# Side-chain swaps in a minibinder against a Streptomycetaceae DUF3168 domain-containing protein

Target sequence: MTIPTSTAPAARKYLFAQITQQITEDPLSSRSSLLIAYDDIGTDAEDDVIIVGSVTRQFGVNSMVGSGGGGWLDERYNIAVTIDVFRGGDDPAAVFDRACLLLDQVCAIVRADPTLGGAVLTARPMTSQTEGEWDPDASGRHSVVNLDIECYARI

Starting binder sequence: SEELRELAERVLENGAQLAENEGKLVKAKAEAKKVEAEVKAAGNPSEAQKEKRLRARDVHGKTSMVVFHKAIFVQSLVNELIAALS

Folding the sequences together gives this model.
Amino acid sequence: MTIPTSTAPAARKYLFAQITQQITEDPLSSRSSLLIAYDDIGTDAEDDVIIVGSVTRQFGVNSMVGSGGGGWLDERYNIAVTIDVFRGGDDPAAVFDRACLLLDQVCAIVRADPTLGGAVLTARPMTSQTEGEWDPDASGRHSVVNLDIECYARI
Amino acid sequence: SEELRELAERVLENGAQLAENEGKLVKAKAEAKKVEAEVKAAGNPSEAQKEKRLRARDVHGKTSMVVFHKAIFVQSLVNELIAALS
């Protein structure tokens, strides 16, 4: 008998697919510069990056049937989504505004389907904004947003 | 187990990639710093100098982005390995 498998792979794949289909390049940029990555950014980046990343999870068991019957497995986990916007130049407002727009779009995808294609019972965005400059010597600006998608599923 | 060995190999492979990109970042940072100094010294930079600065900033910024997110990914693999060993 196989132990029930986690819902996180399906939830993450759905989120990645929807982000890829729905989120578009910056119309104010003269070049296509949007990378949507699954877990690993790889070796090259674009001006706009969205990483559908790691899952932090804890399995639980909630037996609704006595000790001699079956139960179910509760899963609670976060899917980390990182947004990173970089522009060469000194316009921190433009970078921040673009990062916020991307954040809003990811949140809208989750709110439009809080079951993530039926992979979970509920999913909701929990926003965390982290301001950062990678290197003050770079003469460019970036904004990094870390977003957790809190997921609850019953297997 | 085979799963544990494969995870350890992923940690090592991605750690090596991170180190390689950290080396690229050192070089990209030095080049960007040099070009910024050249443009500042020019006072009225040519179009060729402005283009060179833009490319150097782009390489530095994007290499920095790769290193930053790759380090996070490597840490997540390490955490997964630690969990599998416990």
């Amino acid at each position: 008998m196989t132990i029930p498998t986690s819902t996180a792979p399906a939830a993450r794949k759905y989120l990645f697919a929807q982000i890829t289909q729905q989120i578009t390049e910056d119309p104010l940029s003269s070049r296509s510069s949007l990378l949507i990555a699954y877990d690993d950014i790889g070796t090259d980046a674009e001006d706009d990056v969205i990483i559908v990343g790691s899952v932090t999870r804890q399995f639980g068991v909630n037996s609704m049937v006595g000790s001699g019957g079956g139960g179910w497995l509760d899963e609670r986990y976060n899917i980390a989504v990182t947004i990173d916007v970089f522009r060469g130049g000194d316009d921190p407002a433009a970078v921040f505004d673009r990062a916020c727009l991307l954040l809003d779009q990811v949140c809208a995808i989750v709110r439009a389907d809080p079951t993530l294609g039926g992979a979970v019972l509920t999913a909701r965005p929990m926003t965390s904004q982290t301001e950062g400059e990678w290197d003050p010597d770079a003469s460019g600006r970036h904004s990094v947003v870390n977003l957790d998608i809190e997921c609850y599923a019953r297997i | 187990s085979e799963e544990l060995r494969e995870l350890a190999e992923r940690v090592l492979e991605n750690g090596a990639q991170l180190a390689e990109n950290e080396g690229k970042l050192v070089k990209a940072k030095a080049e960007a710093k040099k070009v910024e100094a050249e443009v500042k010294a020019a006072g009225n930079p040519s179009e060729a100098q402005k283009e060179k600065r833009l490319r150097a900033r782009d390489v530095h910024g994007k290499t920095s982005m790769v290193v930053f997110h790759k380090a996070i990914f490597v840490q997540s693999l390490v955490n997964e390995l630690i969990a599998a060993l416990s």

All structures and binding effects described here were computed, and none was measured.

## K33R and H69Y

The first candidate altered both binder helices. K33, in helix 1, had no stable target contact, while H69, in helix 2, lay against target I41 and I51 and hydrogen-bonded to D84. The pair was predicted to be helpful and became the reference, the design from which later candidates were made and against which they were judged.

Y69 kept those interactions and added target T82, while R33 grazed target D137. Binder R57 also gained a hydrogen bond to the backbone of target G88. The larger ring may have covered the strands better, although neither swap was tested alone.

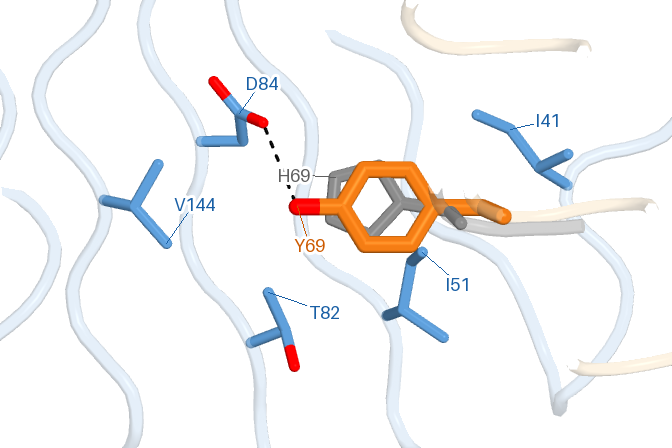
H69Y beside target I41, I51, T82 and D84, with the old side chain gray, the new one orange and target residues blue. Throughout, dashed lines are the polar contacts of just the one model drawn; the text goes by what most predictions agree on, which may be fewer bonds.

## N21V and F73L

Binder N21, in helix 1, brushed target T43, and F73, in helix 2, rested on target D39 and D40. Together the swaps were expected to reduce affinity, and the reference stood.

V21 settled against T43, but L73 reached only D40, and binder R57 lost its hydrogen bond to target G88. Leucine may have covered this loop less well than a flat ring.

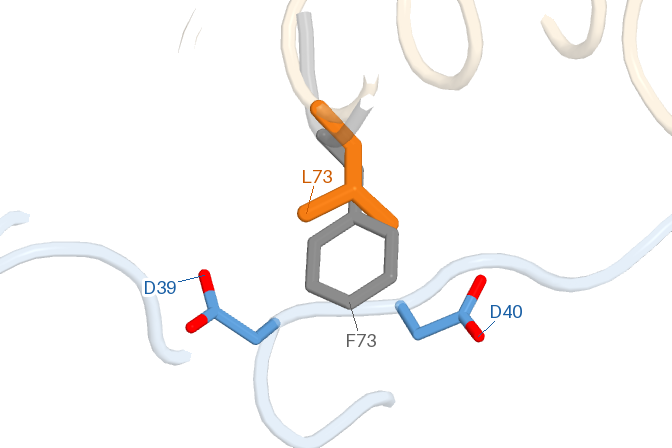
F73L with target D39 and D40.

## E51K and H60R

In binder helix 2, E51 made no lasting target contact and H60 leaned on target A138. This candidate was predicted to be harmful and was set aside.

K51 remained unengaged, while R60 hydrogen-bonded to the backbone of target D137. Binder K29 lost its salt bridge to that aspartate, and the bond from binder R57 to target G88 disappeared. The arginine perhaps disturbed its neighbors' interactions.

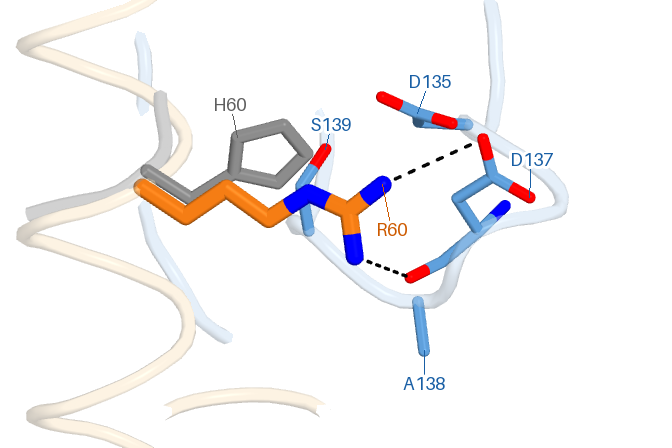
H60R near target D135, D137, A138 and S139.

## K62R and F73I

Binder K62, in helix 2, ran along target A45, E46 and D47, forming a salt bridge with the last, while F73 covered target D39 and D40. A large reduction in affinity was expected from the pair, which was discarded.

The binder could not be placed with confidence, so no new contacts could be read. Arginine preserved the charge, casting tentative suspicion on the loss of the ring.

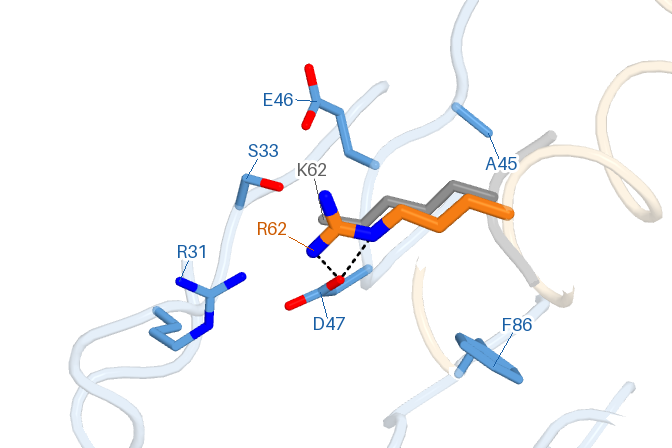
K62R among target R31, A45, E46, D47 and F86.

## L54Q and K62N

Binder L54, in helix 2, only skimmed target G88, whereas K62 paired with target D47. Their joint replacement was predicted to be very harmful and was not retained.

No reliable binding arrangement emerged. Asparagine may have been too short to span the target's A45–D47 stretch, but a cost from L54Q could not be excluded.

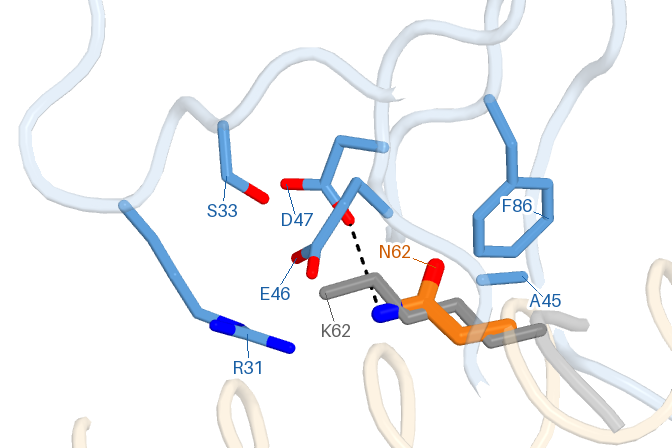
K62N with target A45, E46, D47 and F86.

## F73I

This candidate changed only binder F73, whose ring lay over target D39 and D40. The swap was expected to reduce affinity sharply, and phenylalanine stayed.

Like leucine earlier, I73 touched D40 alone, and binder M65 lost contact with target F86. Hydrophobicity thus seemed insufficient here. Isoleucine lacks the ring's breadth, and its β-branch is less suited to a helix. This swap could by itself have explained the earlier result with K62R.

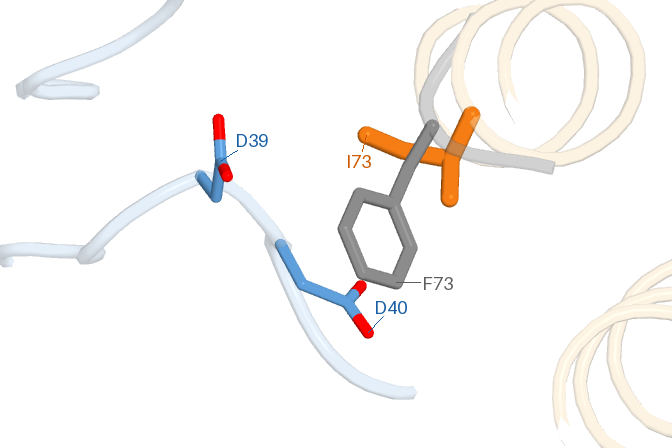
F73I beside target D39 and D40.

## K62H

Histidine replaced the binder lysine that followed target A45 and E46 and formed a salt bridge with D47. Predicted to be helpful, this single swap gave the new reference.

H62 held on to A45 and E46, hydrogen-bonded to D47 and reached target F86. Binder H60 shifted from target A138 to S139. The imidazole probably suited this mixed surface by offering a polar partner to the aspartate and a ring to the phenylalanine.

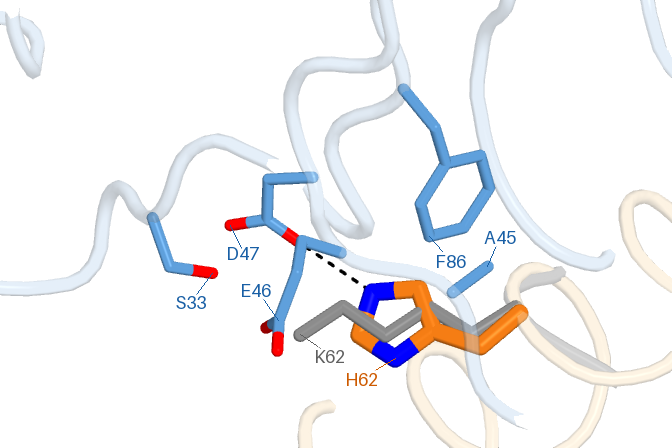
K62H amid target A45, E46, D47 and F86.

## H62R and V66A

Binder H62 linked target D47 and F86, and V66, one helical turn away, sat on target T43, D44 and A45. The combination was predicted to be harmless, with affinity about unchanged, so the reference was kept.

R62 restored a salt bridge to D47 but missed F86, and A66 touched only A45. Meanwhile, binder N21 and K24 hydrogen-bonded to the backbone of target G42 and T43, respectively. The smaller alanine may have let helix 1 approach the loop, offsetting the losses.

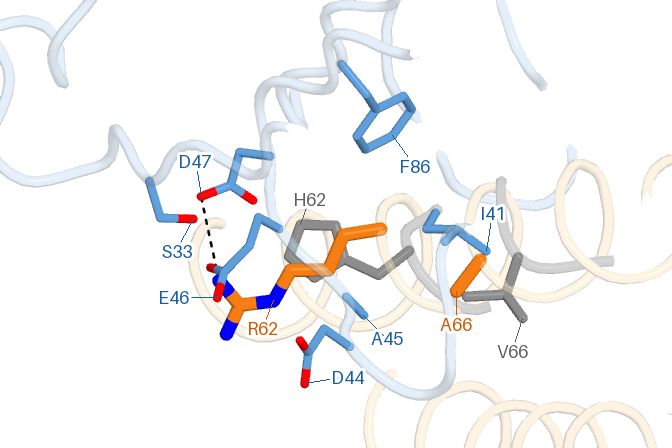
H62R and V66A with target I41, D44, A45, D47 and F86.

## R57L and M65Y

In binder helix 2, R57 hydrogen-bonded to the backbone of target G88 and touched S139, while M65 nestled among target A45, V49, D84 and H142. The two swaps were predicted to be strongly harmful and were dropped.

The modelled complex was too uncertain to interpret. Leucine's side chain cannot donate a hydrogen bond, and tyrosine may have crowded a space that flexible methionine fitted. Either could have been responsible.

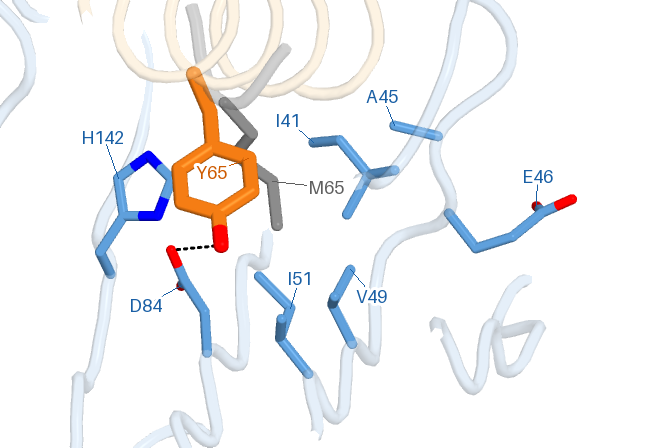
M65Y surrounded by target A45, V49, D84 and H142.

## R57L and H60N

Here binder R57, bonded to target G88, was exchanged along with H60, which rested on target S139. Affinity was expected to be greatly reduced, and the reference remained.

Again the binder found no dependable position. The recurrence of R57L pointed toward a need for a polar side chain there, although losing the ring at position 60 might also have mattered.

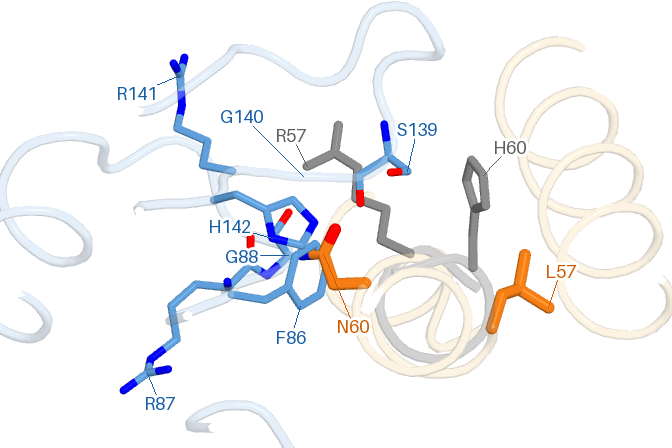
R57L and H60N laid onto the reference pose, near target F86, G88, S139 and H142.

## H60Y and F68K

Binder H60 contacted target S139, while F68, further along helix 2, had no consistent target partner. These swaps were expected to enhance affinity, and both entered the reference.

Y60 stayed on S139 and added a hydrogen bond to target D135, and K68 formed a salt bridge with target E133. Each engaged a further carboxylate, plausibly explaining the gain, though their shares could not be separated.

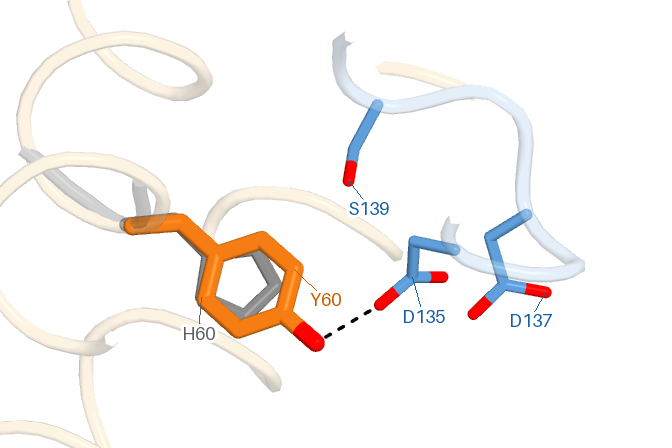
H60Y with target D135, D137 and S139.

## R33E and H62R

In the reference, binder R33 formed a salt bridge with target D137, and H62 contacted target A45, D47 and F86. Changing both was predicted to be severely harmful, and neither swap was kept.

E33 lost steady contact with the target. R62 paired with D47 but left F86 and approached the like-charged target R31. Because H62R had been tolerated alongside V66A, the charge reversal near D137 was the likelier cause, though this remained an inference.

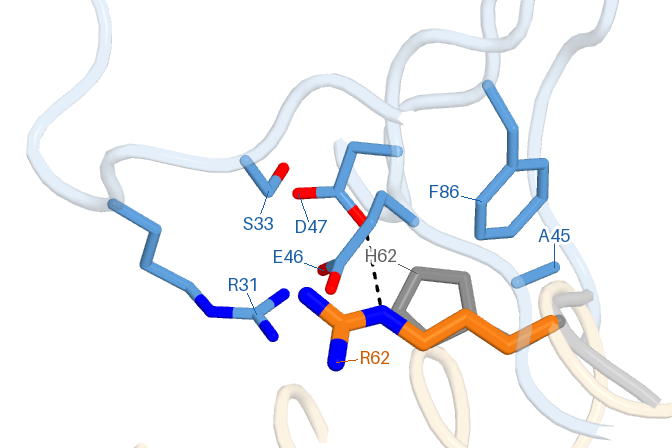
H62R near target R31, A45, D47 and F86.

## Y60L and K70I

Binder Y60 hydrogen-bonded to target D135, and K70, in helix 2, paired with target D40 and touched G42. The candidate was expected to reduce affinity substantially and went no further.

Its placement on the target was unresolved. Both swaps presented hydrocarbon to carboxylates that had previously had polar partners, a probable cost at either site.

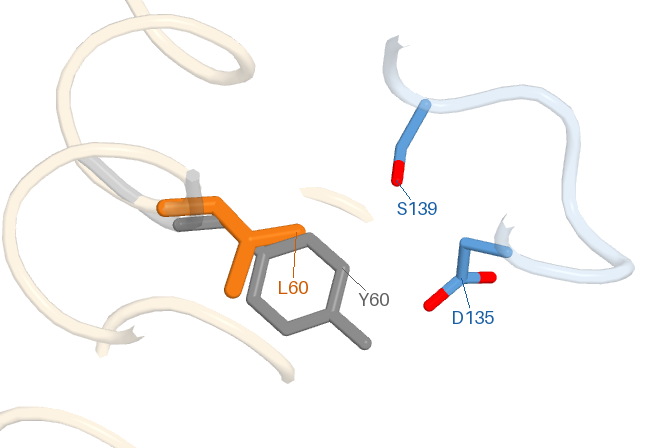
Y60L laid onto the reference pose, beside target D135 and S139.

## H62Y and F73P

Binder H62 lay between target D47 and F86, and F73 spanned target D39 and D40. This pair was predicted to be highly harmful, leaving the reference intact.

No trustworthy complex was obtained. Proline removed the aromatic ring and probably distorted helix 2, so little could be concluded about tyrosine at position 62.

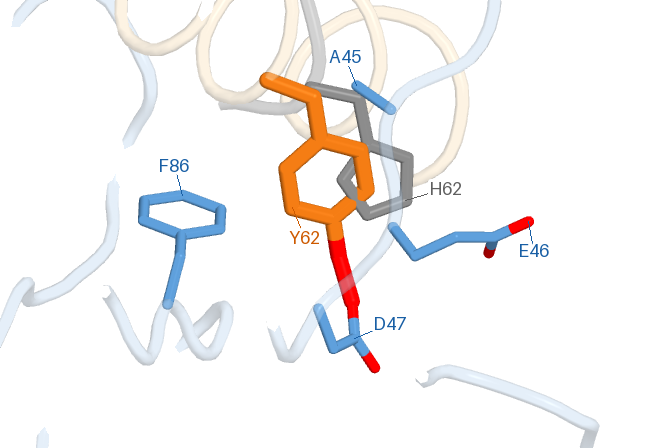
H62Y with target A45, E46, D47 and F86.

## R57N and V66F

Binder R57 bonded to the backbone of target G88, while V66 fitted against target T43, D44 and A45. The swaps were expected to reduce affinity and were not adopted.

N57 hydrogen-bonded to the backbone of both target G88 and A138. F66 gained target I41 but left A45, as did binder M65, and binder Q17 lost target T43. The bulky ring may have displaced this loop, but the contacts did not settle the cause.

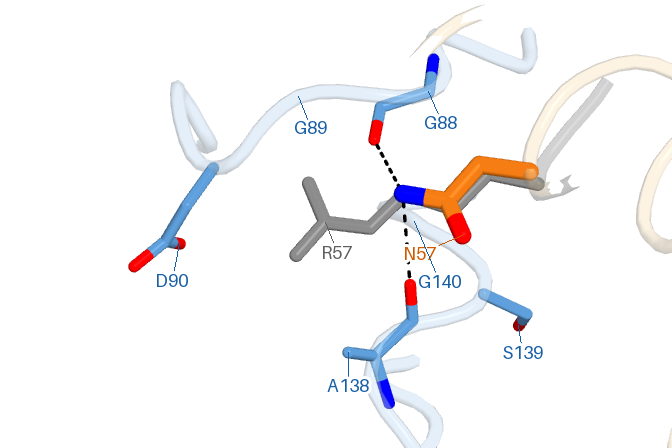
R57N near target G88, A138 and S139.

## The resulting design and the target's preferences

The best design carried K33R, H60Y, H62 in place of lysine, F68K and H69Y. It had a confidently modelled interface and was expected to enhance affinity greatly over the starting binder.

Final binder sequence: SEELRELAERVLENGAQLAENEGKLVKAKAEARKVEAEVKAAGNPSEAQKEKRLRARDVYGHTSMVVKYKAIFVQSLVNELIAALS

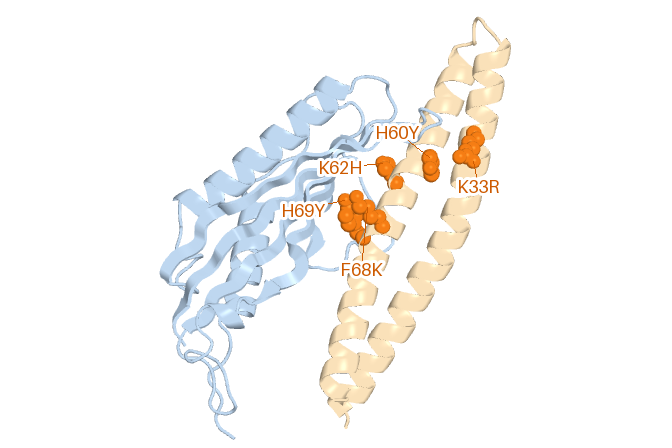
The final complex, with the target pale blue, the binder pale orange and side chains that differ from the start as orange spheres.

The predictions favored an interface carried mainly by binder helix 2. Single swaps gave the clearest evidence: phenylalanine at 73 over target D39 and D40, and histidine rather than lysine at 62, between target D47 and F86. Evidence from paired swaps supported tyrosine at 69 on the target's strands, flexible methionine at 65 and a small side chain at 66.

Around this core, the predictions favored partners for the target's acids: binder R33 for D137, Y60 for D135, K68 for E133 and K70 for D40, with binder R57 donating a hydrogen bond to the backbone of target G88. They argued most firmly against losing the ring at binder position 73. More tentatively, they disfavored negative charge at 33, aliphatic side chains at 57, 60 and 70, and bulky rings at 65 and 66.